Biochemist: The target is a dinitrogenase iron-molybdenum cofactor biosynthesis domain-containing protein from Bacteroidota, possibly a single domain of it: MTKVAIPIEKDCLSTHFGLCSHYVVFTIEKSKVVEKVKVKPDFTAIEEFPQWLIGMGVTDVVTYKINPVLIPEFIKSKINVFVGTNQIAPDLLVADYINGKLKSNEEILNS

The starting binder is a nanobody: QVQLQESGGGLVQAGGSLRLSCAASGNINSNYNRGWYRQAPGKEREFVAAINSVGIAAYADSVKGRFTISRDNAKNTVYLQMNSLKPEDTAVYYCASYGIDYWGQGTQVTVSS

Modelled complex:
């Protein structure tokens, strides 16, 4: 079972993970979205995100920018992290994910 | 079908170095994290190191500063450079690709005192 978490601002991928209005979590089974839920953390401390994602069964994070201290923690938690993806509607990002077209852009990590 | 092939293990004295390799064949998703786990006799398999598609790595505390993970996307291969080896590093080392529930045969690393 695959669960993809995406930070959202103004109906599109947020610029920063952790600085967004909410998250959308897509559940994917057999290459189809079977559930889409909005969630919002009840904490502000950055170090709480790995446990929060693990608790929801999240397997993947798709974001633009992210505080780099989170990436190793997500890796240790067996969460794939995509960075620097297009800032478009989350449904389009998930479609790209399902079709194997979603690519990280490492250049965003240098800015 | 994806196959993971570990190599580079062996016998080495404490303080020595080894470099492990893991080549992947088939249509692997290059966006998945790649990593290494190890299992010593009588112990559970434990995380050693992993690296994401853009080169950011994470390490177990027991190996930080001594081990370095890297990947060569053109060769579809990940490497584990192991320096300052200790007898407690003795284990079978398994490579992994996140999202694939597969463990190969592993490669034995033995560190003598």
């Amino acid at each position: 079972m695959t669960k993809v978490a995406i930070p959202i601002e103004k109906d599109c991928l947020s610029t920063h993970f952790g600085l967004c209005s909410h998250y959308v979590v897509f559940t994917i089974e057999k290459s189809k979205v079977v559930e889409k839920v909005k969630v919002k953390p009840d904490f502000t401390a950055i170090e709480e995100f790995p446990q929060w994602l693990i608790g929801m069964g999240v397997t993947d994070v798709v974001t633009y920018k992210i505080n780099p201290v989170l990436i190793p923690e997500f890796i240790k938690s067996k969460i794939n992290v995509f960075v620097g993806t297009n800032q478009i509607a989350p449904d389009l990002l998930v479609a790209d994910y399902i079709n194997g077209k979603l690519k990280s852009n490492e250049e965003i990590l240098n800015s | 079908q994806v196959q993971l092939q570990e190599s580079g293990g062996g016998l080495v004295q404490a303080g020595g170095s080894l470099r492990l390799s893991c080549a992947a064949s088939g249509n692997i998703n290059s966006n998945y994290n790649r990593g290494w786990y190890r299992q010593a006799p009588g112990k559970e398999r434990e995380f050693v190191a992993a690296i994401n598609s853009v080169g950011i790595a994470a390490y177990a505390d027991s190996v930080k500063g001594r081990f370095t993970i890297s990947r060569d996307n053109a060769k579809n291969t990940v490497y584990l450079q192991m320096n300052s080896l200790k007898p407690e590093d003795t284990a079978v080392y398994y490579c992994a690709s996140y999202g694939i529930d597969y463990w190969g045969q592993g490669t034995q690393v033995t560190v003598s005192s």

With each chain numbered sequentially, not by an antibody scheme, how does the binder sit?

Structural biologist: All the structures and outcomes here are computed predictions, and none is an experimental measurement. In CDR1, Asn31, Tyr32 and Asn33 lie around the target strand carrying Asn80 and Phe82. CDR2 meets the target's helical residues Ile71, Pro72, Ile75, Lys76, Glu106 and Leu109. From CDR3, Tyr98 rests against target Ile75 and Lys78, while framework Tyr37 and Phe47 touch target Lys78 and Lys76, respectively.

Biochemist: Taking that design as the reference, what does p.Asn33Glu do in CDR1?

Structural biologist: Predicted affinity falls. Binder Asn33 hydrogen-bonds to the backbone of target Ile79 and, through its own backbone, to target Asn80. The variant cannot be placed reliably, so I can only infer that a longer, charged side chain suits this spot poorly.

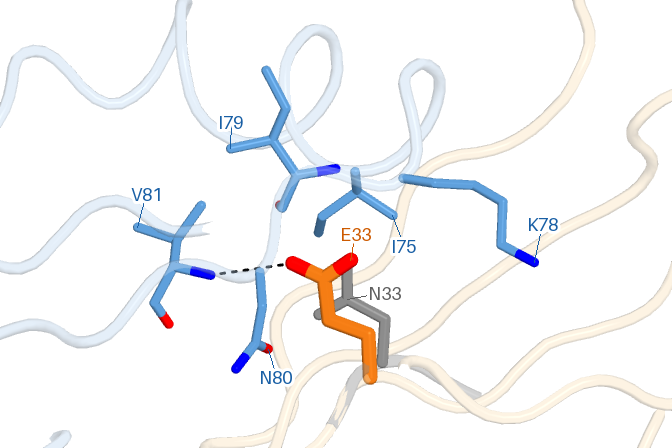
The p.Asn33Glu substitution, with the old side chain gray, the new one orange, and target residues including Ile79 and Asn80 blue. In every panel, a dashed line is a polar contact in that particular model; the discussion ignores those that don't recur across predictions.

Biochemist: What about p.Tyr32Thr in CDR1 with p.Ile56Met in CDR2?

Structural biologist: Predicted affinity falls sharply. In the reference, binder Tyr32 leans on target Asn80, and binder Ile56 fits against target Ile71, Pro72 and Leu109. The variant has no dependable placement, and either substitution could be responsible.

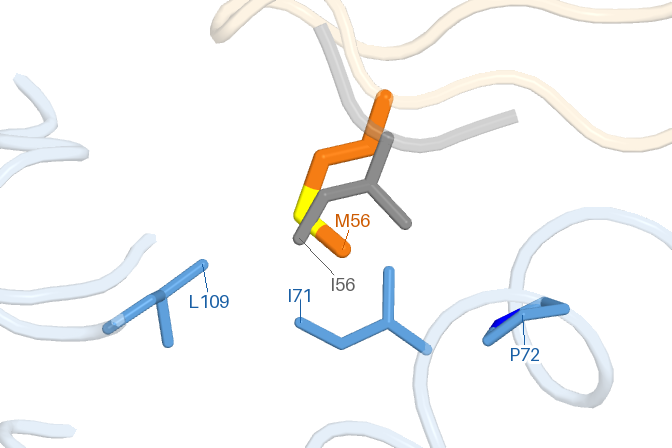
The p.Ile56Met substitution beside target Ile71, Pro72 and Leu109.

Biochemist: And p.Asn33Thr?

Structural biologist: Predicted affinity rises, making this the reference. Threonine gives up the bond to target Ile79 but keeps its backbone bond to target Asn80, adds a side-chain bond there, and touches target Ile75, as binder Phe47 now does. Its compact pairing of hydroxyl and methyl probably suits these polar and nonpolar neighbours.

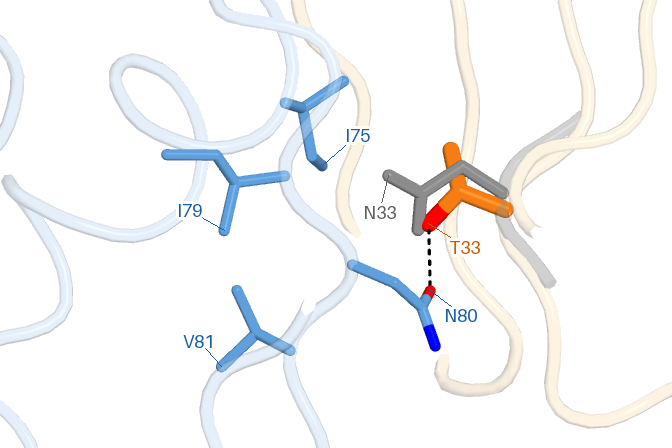
The p.Asn33Thr substitution with target Ile75, Ile79 and Asn80.

Biochemist: How do p.Asn31Arg and p.Tyr32Asn fare together in CDR1?

Structural biologist: There is a large fall in predicted affinity. The arginine keeps a hydrogen bond to the target backbone at Leu102, adds another at Gly100, and trades contact with target Lys103 for Phe82 and Leu102. Binder Tyr32 brushes target Asn80, Phe82 and Tyr97, whereas asparagine grazes only Asn80. Binder Phe47 also leaves target Ile75. Losing the aromatic ring may matter, but the contacts give no clear explanation.

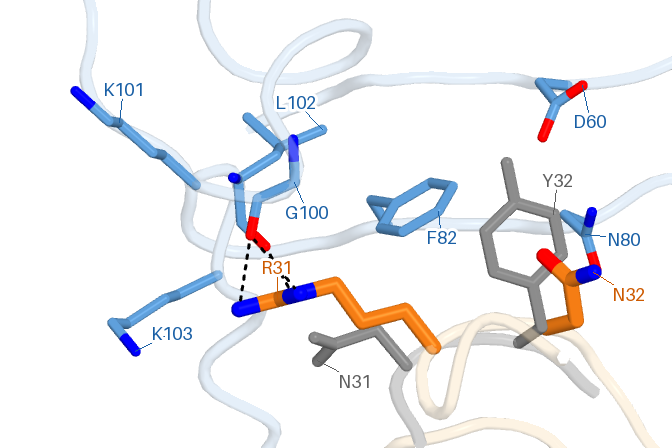
The p.Asn31Arg and p.Tyr32Asn substitutions near target Asn80, Phe82, Gly100 and Leu102.

Biochemist: What happens with p.Asn52Ala in CDR2 and p.Ile100Gly in CDR3?

Structural biologist: Predicted affinity rises greatly, and both enter the reference. Binder Asn52 presses against target Ile75; alanine only skims it and Ile71, while binder Ala50 settles onto Ile75 and binder Phe47 loses that contact. Binder Ile100 has no lasting contact, and glycine just reaches target Lys78. Less bulk may let the surfaces fit better, though neither substitution can be credited alone.

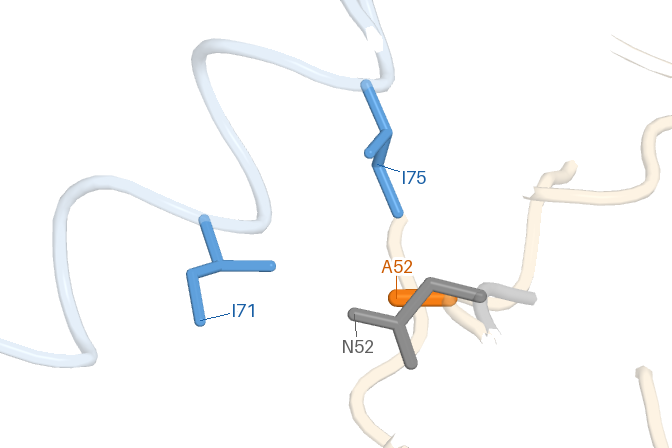
The p.Asn52Ala substitution beside target Ile71 and Ile75.

Biochemist: And p.Thr33Ile in CDR1 with p.Ala57Ile in CDR2?

Structural biologist: Predicted affinity falls steeply. Binder Ile33 still touches target Ile75 and keeps the backbone bond to target Asn80, but lacks the hydroxyl for the side-chain bond. Binder position 57 loses its faint contact with target Pro72 and Ile75, and binder Ala50 also leaves Ile75. These losses may outweigh the packing gained elsewhere.

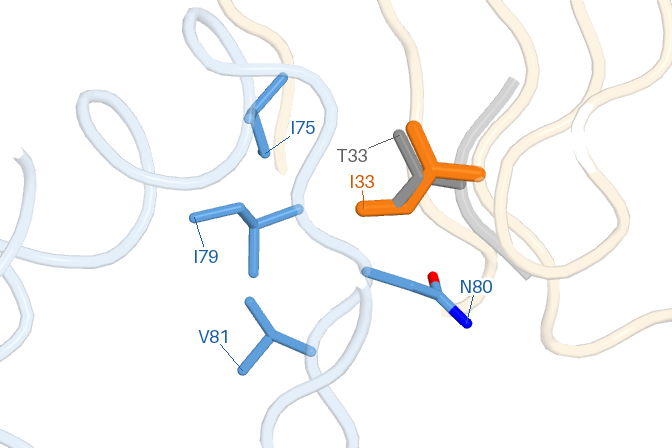
The p.Thr33Ile substitution with target Ile75 and Asn80.

Biochemist: What comes of p.Tyr32Gly in CDR1 plus p.Ala50Ile in CDR2?

Structural biologist: A large fall in predicted affinity. In the reference, binder Tyr32 covers target Asn80 and Phe82, and binder Ala50 meets target Ile75. Glycine removes the ring and isoleucine might crowd a snug spot, but the variant's position is too uncertain to tell.

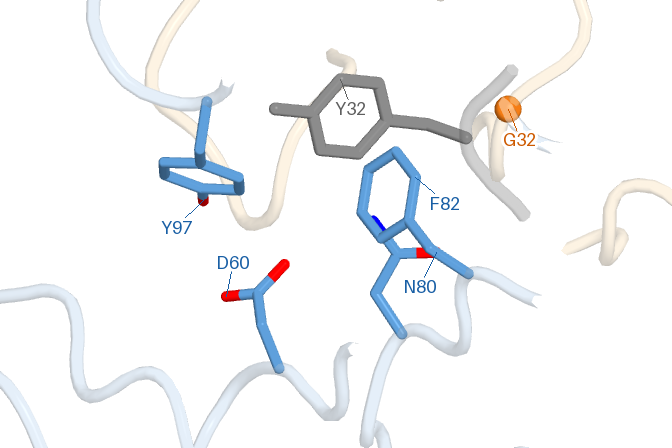
The p.Tyr32Gly substitution near target Asn80, Phe82 and Tyr97.

Biochemist: How about p.Asn31Tyr with p.Ala57Met?

Structural biologist: Predicted affinity is essentially unchanged, so the reference stays. The tyrosine keeps asparagine's contact with target Lys103 and adds Phe82 and Ser104. The methionine, like alanine, merely grazes target Pro72 and Ile75. The extra contact brings no evident net benefit.

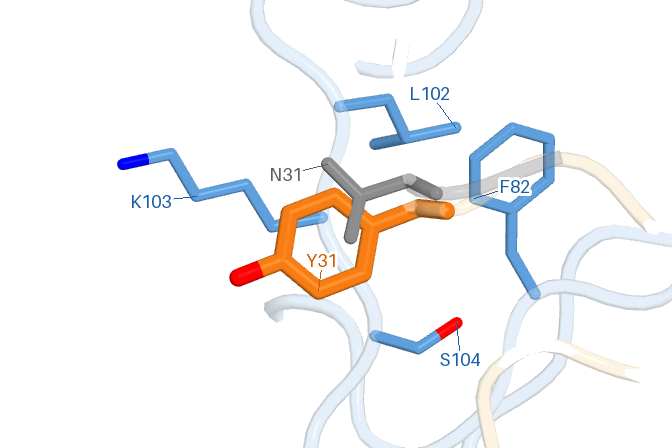
The p.Asn31Tyr substitution beside target Phe82, Lys103 and Ser104.

Biochemist: What do p.Ala58Gln in CDR2 and p.Tyr98Leu in CDR3 do?

Structural biologist: With those, predicted affinity falls heavily. Binder Tyr98 hydrogen-bonds to the target's Ile75 backbone and lies against its Ile75, Lys78, Ile79 and Asn80; leucine retains only the Lys78 and Asn80 contacts. Glutamine loses alanine's contact with target Pro72. Binder Thr33 and Ala50 also come off target Ile75, suggesting a looser fit along that helix despite new contacts from binder Asn31.

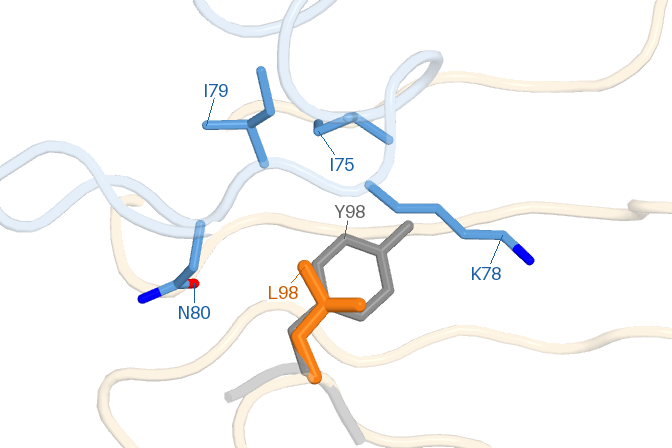
The p.Tyr98Leu substitution with target Ile75, Lys78, Ile79 and Asn80.

Biochemist: And p.Asn29His in CDR1 with p.Gly99Arg in CDR3?

Structural biologist: Predicted affinity rises, and the pair joins the reference. Binder Asn29 lightly touches target Gly100, and binder Gly99 skims target Asp60 and Tyr97. Neither replacement holds a persistent contact, so the contacts leave the gain unexplained. Longer-range attraction between the arginine and target Asp60 is only a possibility.

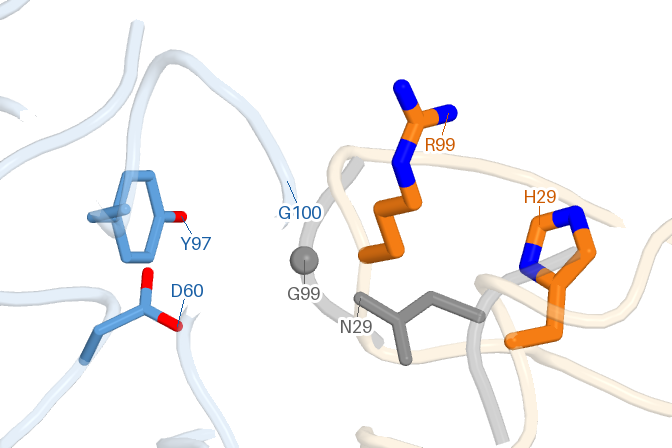
The p.Asn29His and p.Gly99Arg substitutions with target Asp60, Tyr97 and Gly100.

Biochemist: What does p.Val54Ile do in CDR2?

Structural biologist: Predicted affinity holds about level, and the reference keeps valine. Both side chains rest on target Glu106 and Leu109, and isoleucine also reaches target Val83. There seems to be room for the extra carbon, but little reward.

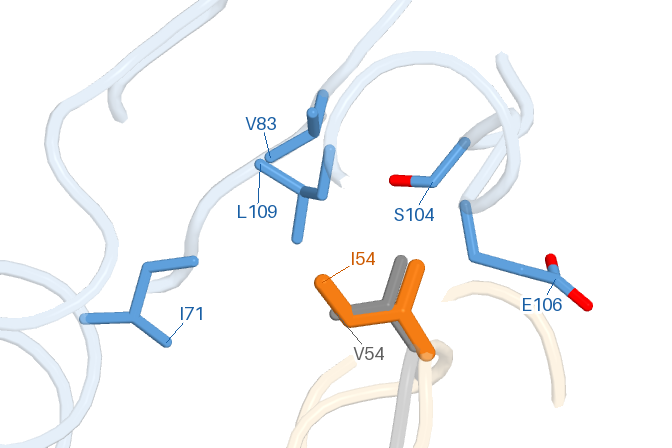
The p.Val54Ile substitution beside target Val83, Glu106 and Leu109.

Biochemist: How does the variant with p.Tyr32Phe and p.Tyr98Pro fare?

Structural biologist: Its predicted affinity falls sharply. Binder Tyr32 sits against target Asn80, Phe82 and Tyr97, whereas phenylalanine makes only glancing contacts. The proline retains only target Lys78, losing the hydrogen bond to target Ile75. That lysine also loses its salt bridge with binder Asp101 and its contact with binder Trp103. With both sites disturbed, the blame cannot be apportioned.

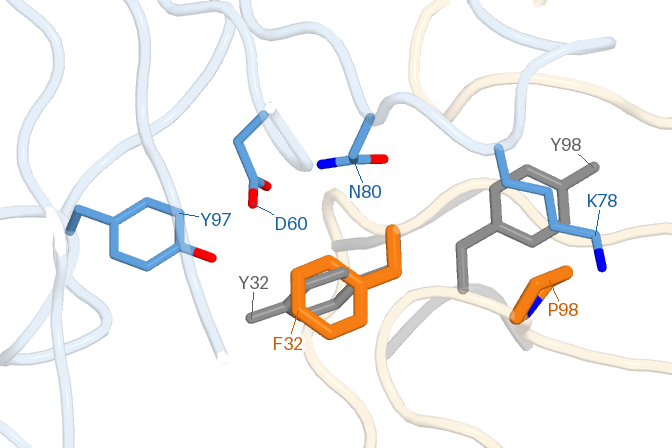
The p.Tyr98Pro and p.Tyr32Phe substitutions near target Lys78, Asn80 and Tyr97, with the old binder overlaid on the new pose.

Biochemist: What about p.Tyr32Leu with p.Ile51Phe in CDR2?

Structural biologist: Predicted affinity falls a long way. Leucine removes the ring that meets target Asn80, Phe82 and Tyr97. Binder Ile51 hardly reaches target Ile75, so phenylalanine might instead disturb the nanobody's own packing. Both explanations are tentative, since the variant lacks a trustworthy placement.

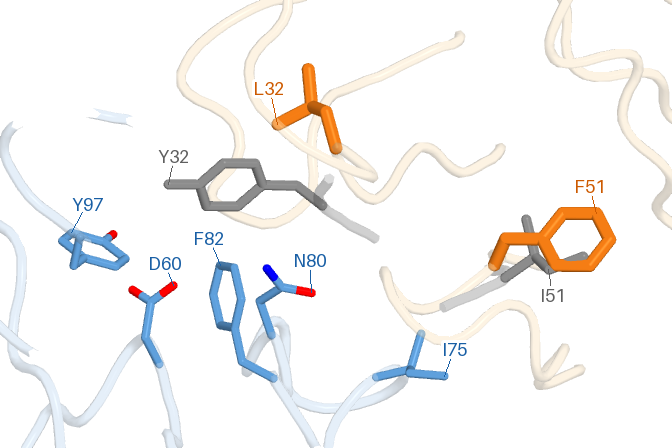
The p.Tyr32Leu and p.Ile51Phe substitutions with target Ile75, Asn80, Phe82 and Tyr97.

Biochemist: And p.Ile51Pro with p.Tyr59Ser, both in CDR2?

Structural biologist: The fall in predicted affinity is large, and no convincing arrangement emerges. Binder Ile51 and Tyr59 only brush target Ile75 and Lys76, respectively, so their role may be to support CDR2. Proline removes a backbone hydrogen-bond donor, and serine removes aromatic bulk.

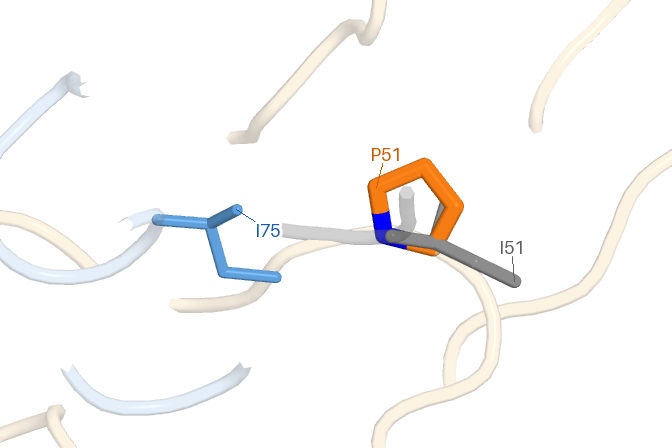
The p.Ile51Pro substitution near target Ile75, with the variant overlaid on the earlier design's pose.

Biochemist: What does p.Tyr98Ser do?

Structural biologist: Predicted affinity falls steeply, this time from one substitution. The variant cannot be positioned with confidence. Serine keeps a hydroxyl but is probably too short to reach the target's Ile75 backbone or replace the ring against its Lys78, Ile79 and Asn80.

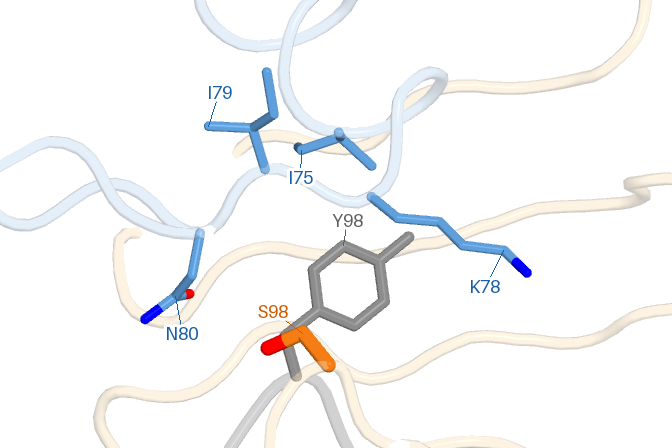
The p.Tyr98Ser substitution with target Ile75, Lys78, Ile79 and Asn80.

Biochemist: How about p.Thr33Phe with p.Tyr98Glu?

Structural biologist: Predicted affinity falls far below that of the reference. The phenylalanine touches target Ile75, Lys78 and Asn80 but loses threonine's side-chain hydrogen bond. The glutamate holds none of tyrosine's contacts, even with the positive target Lys78, which also parts from binder Asp101 and Trp103. New contacts from binder Asn31 and Tyr37 apparently cannot compensate.

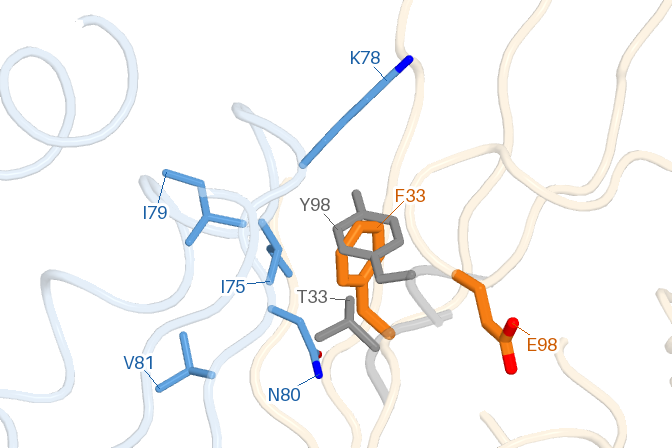
The p.Thr33Phe and p.Tyr98Glu substitutions near target Ile75, Lys78 and Asn80.

Biochemist: And p.Thr33Gly with p.Tyr98His?

Structural biologist: Here predicted affinity falls greatly. The binder shifts, and glycine only grazes target Asn80, without threonine's hydrogen bonds. Histidine bonds to target Asp60 and the target's Thr59 backbone in place of Ile75. Binder Ala50 loses target Ile75 too, so the new polar contacts seem a poor exchange for that patch.

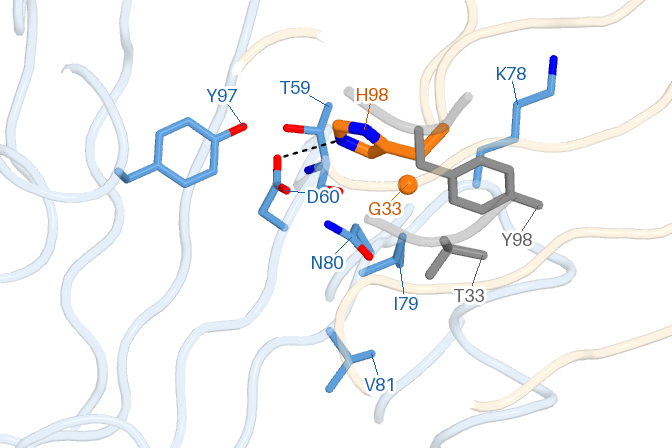
The p.Tyr98His and p.Thr33Gly substitutions with target Thr59, Asp60 and Asn80.

Biochemist: Which design comes out best overall?

Structural biologist: The one carrying p.Asn29His, p.Asn33Thr, p.Asn52Ala, p.Gly99Arg and p.Ile100Gly. Its predicted affinity is far above the starting design's, and its interface is modelled with confidence: QVQLQESGGGLVQAGGSLRLSCAASGNIHSNYTRGWYRQAPGKEREFVAAIASVGIAAYADSVKGRFTISRDNAKNTVYLQMNSLKPEDTAVYYCASYRGDYWGQGTQVTVSS

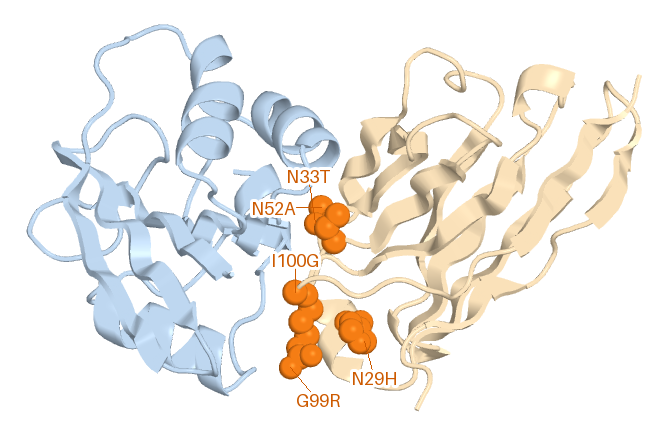
The whole final complex, with the target pale blue, the binder pale orange, and side chains that differ from the start as orange spheres.

Biochemist: So what does this target want from a binder?

Structural biologist: The predictions favor close packing around target Ile75 and Asn80, secured by hydrogen bonds. The clearest evidence is for binder Thr33, compact with a hydroxyl, and binder Tyr98, whose ring and hydroxyl combine packing with reach to the target backbone. Binder Tyr32 also appears important against target Asn80, Phe82 and Tyr97, though it never changes alone.

Around that core, the favored binder has small alanines at 50, 52 and 58 facing the target's Ile75 helix, branched nonpolar side chains at 54 and 56, and Asp101 and Trp103 against target Lys78. Binder Ala52 with Gly100, and His29 with Arg99, are supported only as pairs.

On the binder, the predictions argue against glutamate at 33 and against replacing Tyr98. From paired substitutions, they also caution against losing Tyr32, changing Ile51, putting glycine or a bulky residue at 33, and enlarging Ala50 or Ala58. Extra contacts at the edges offer little predicted benefit, especially when the fit around target Ile75 is lost.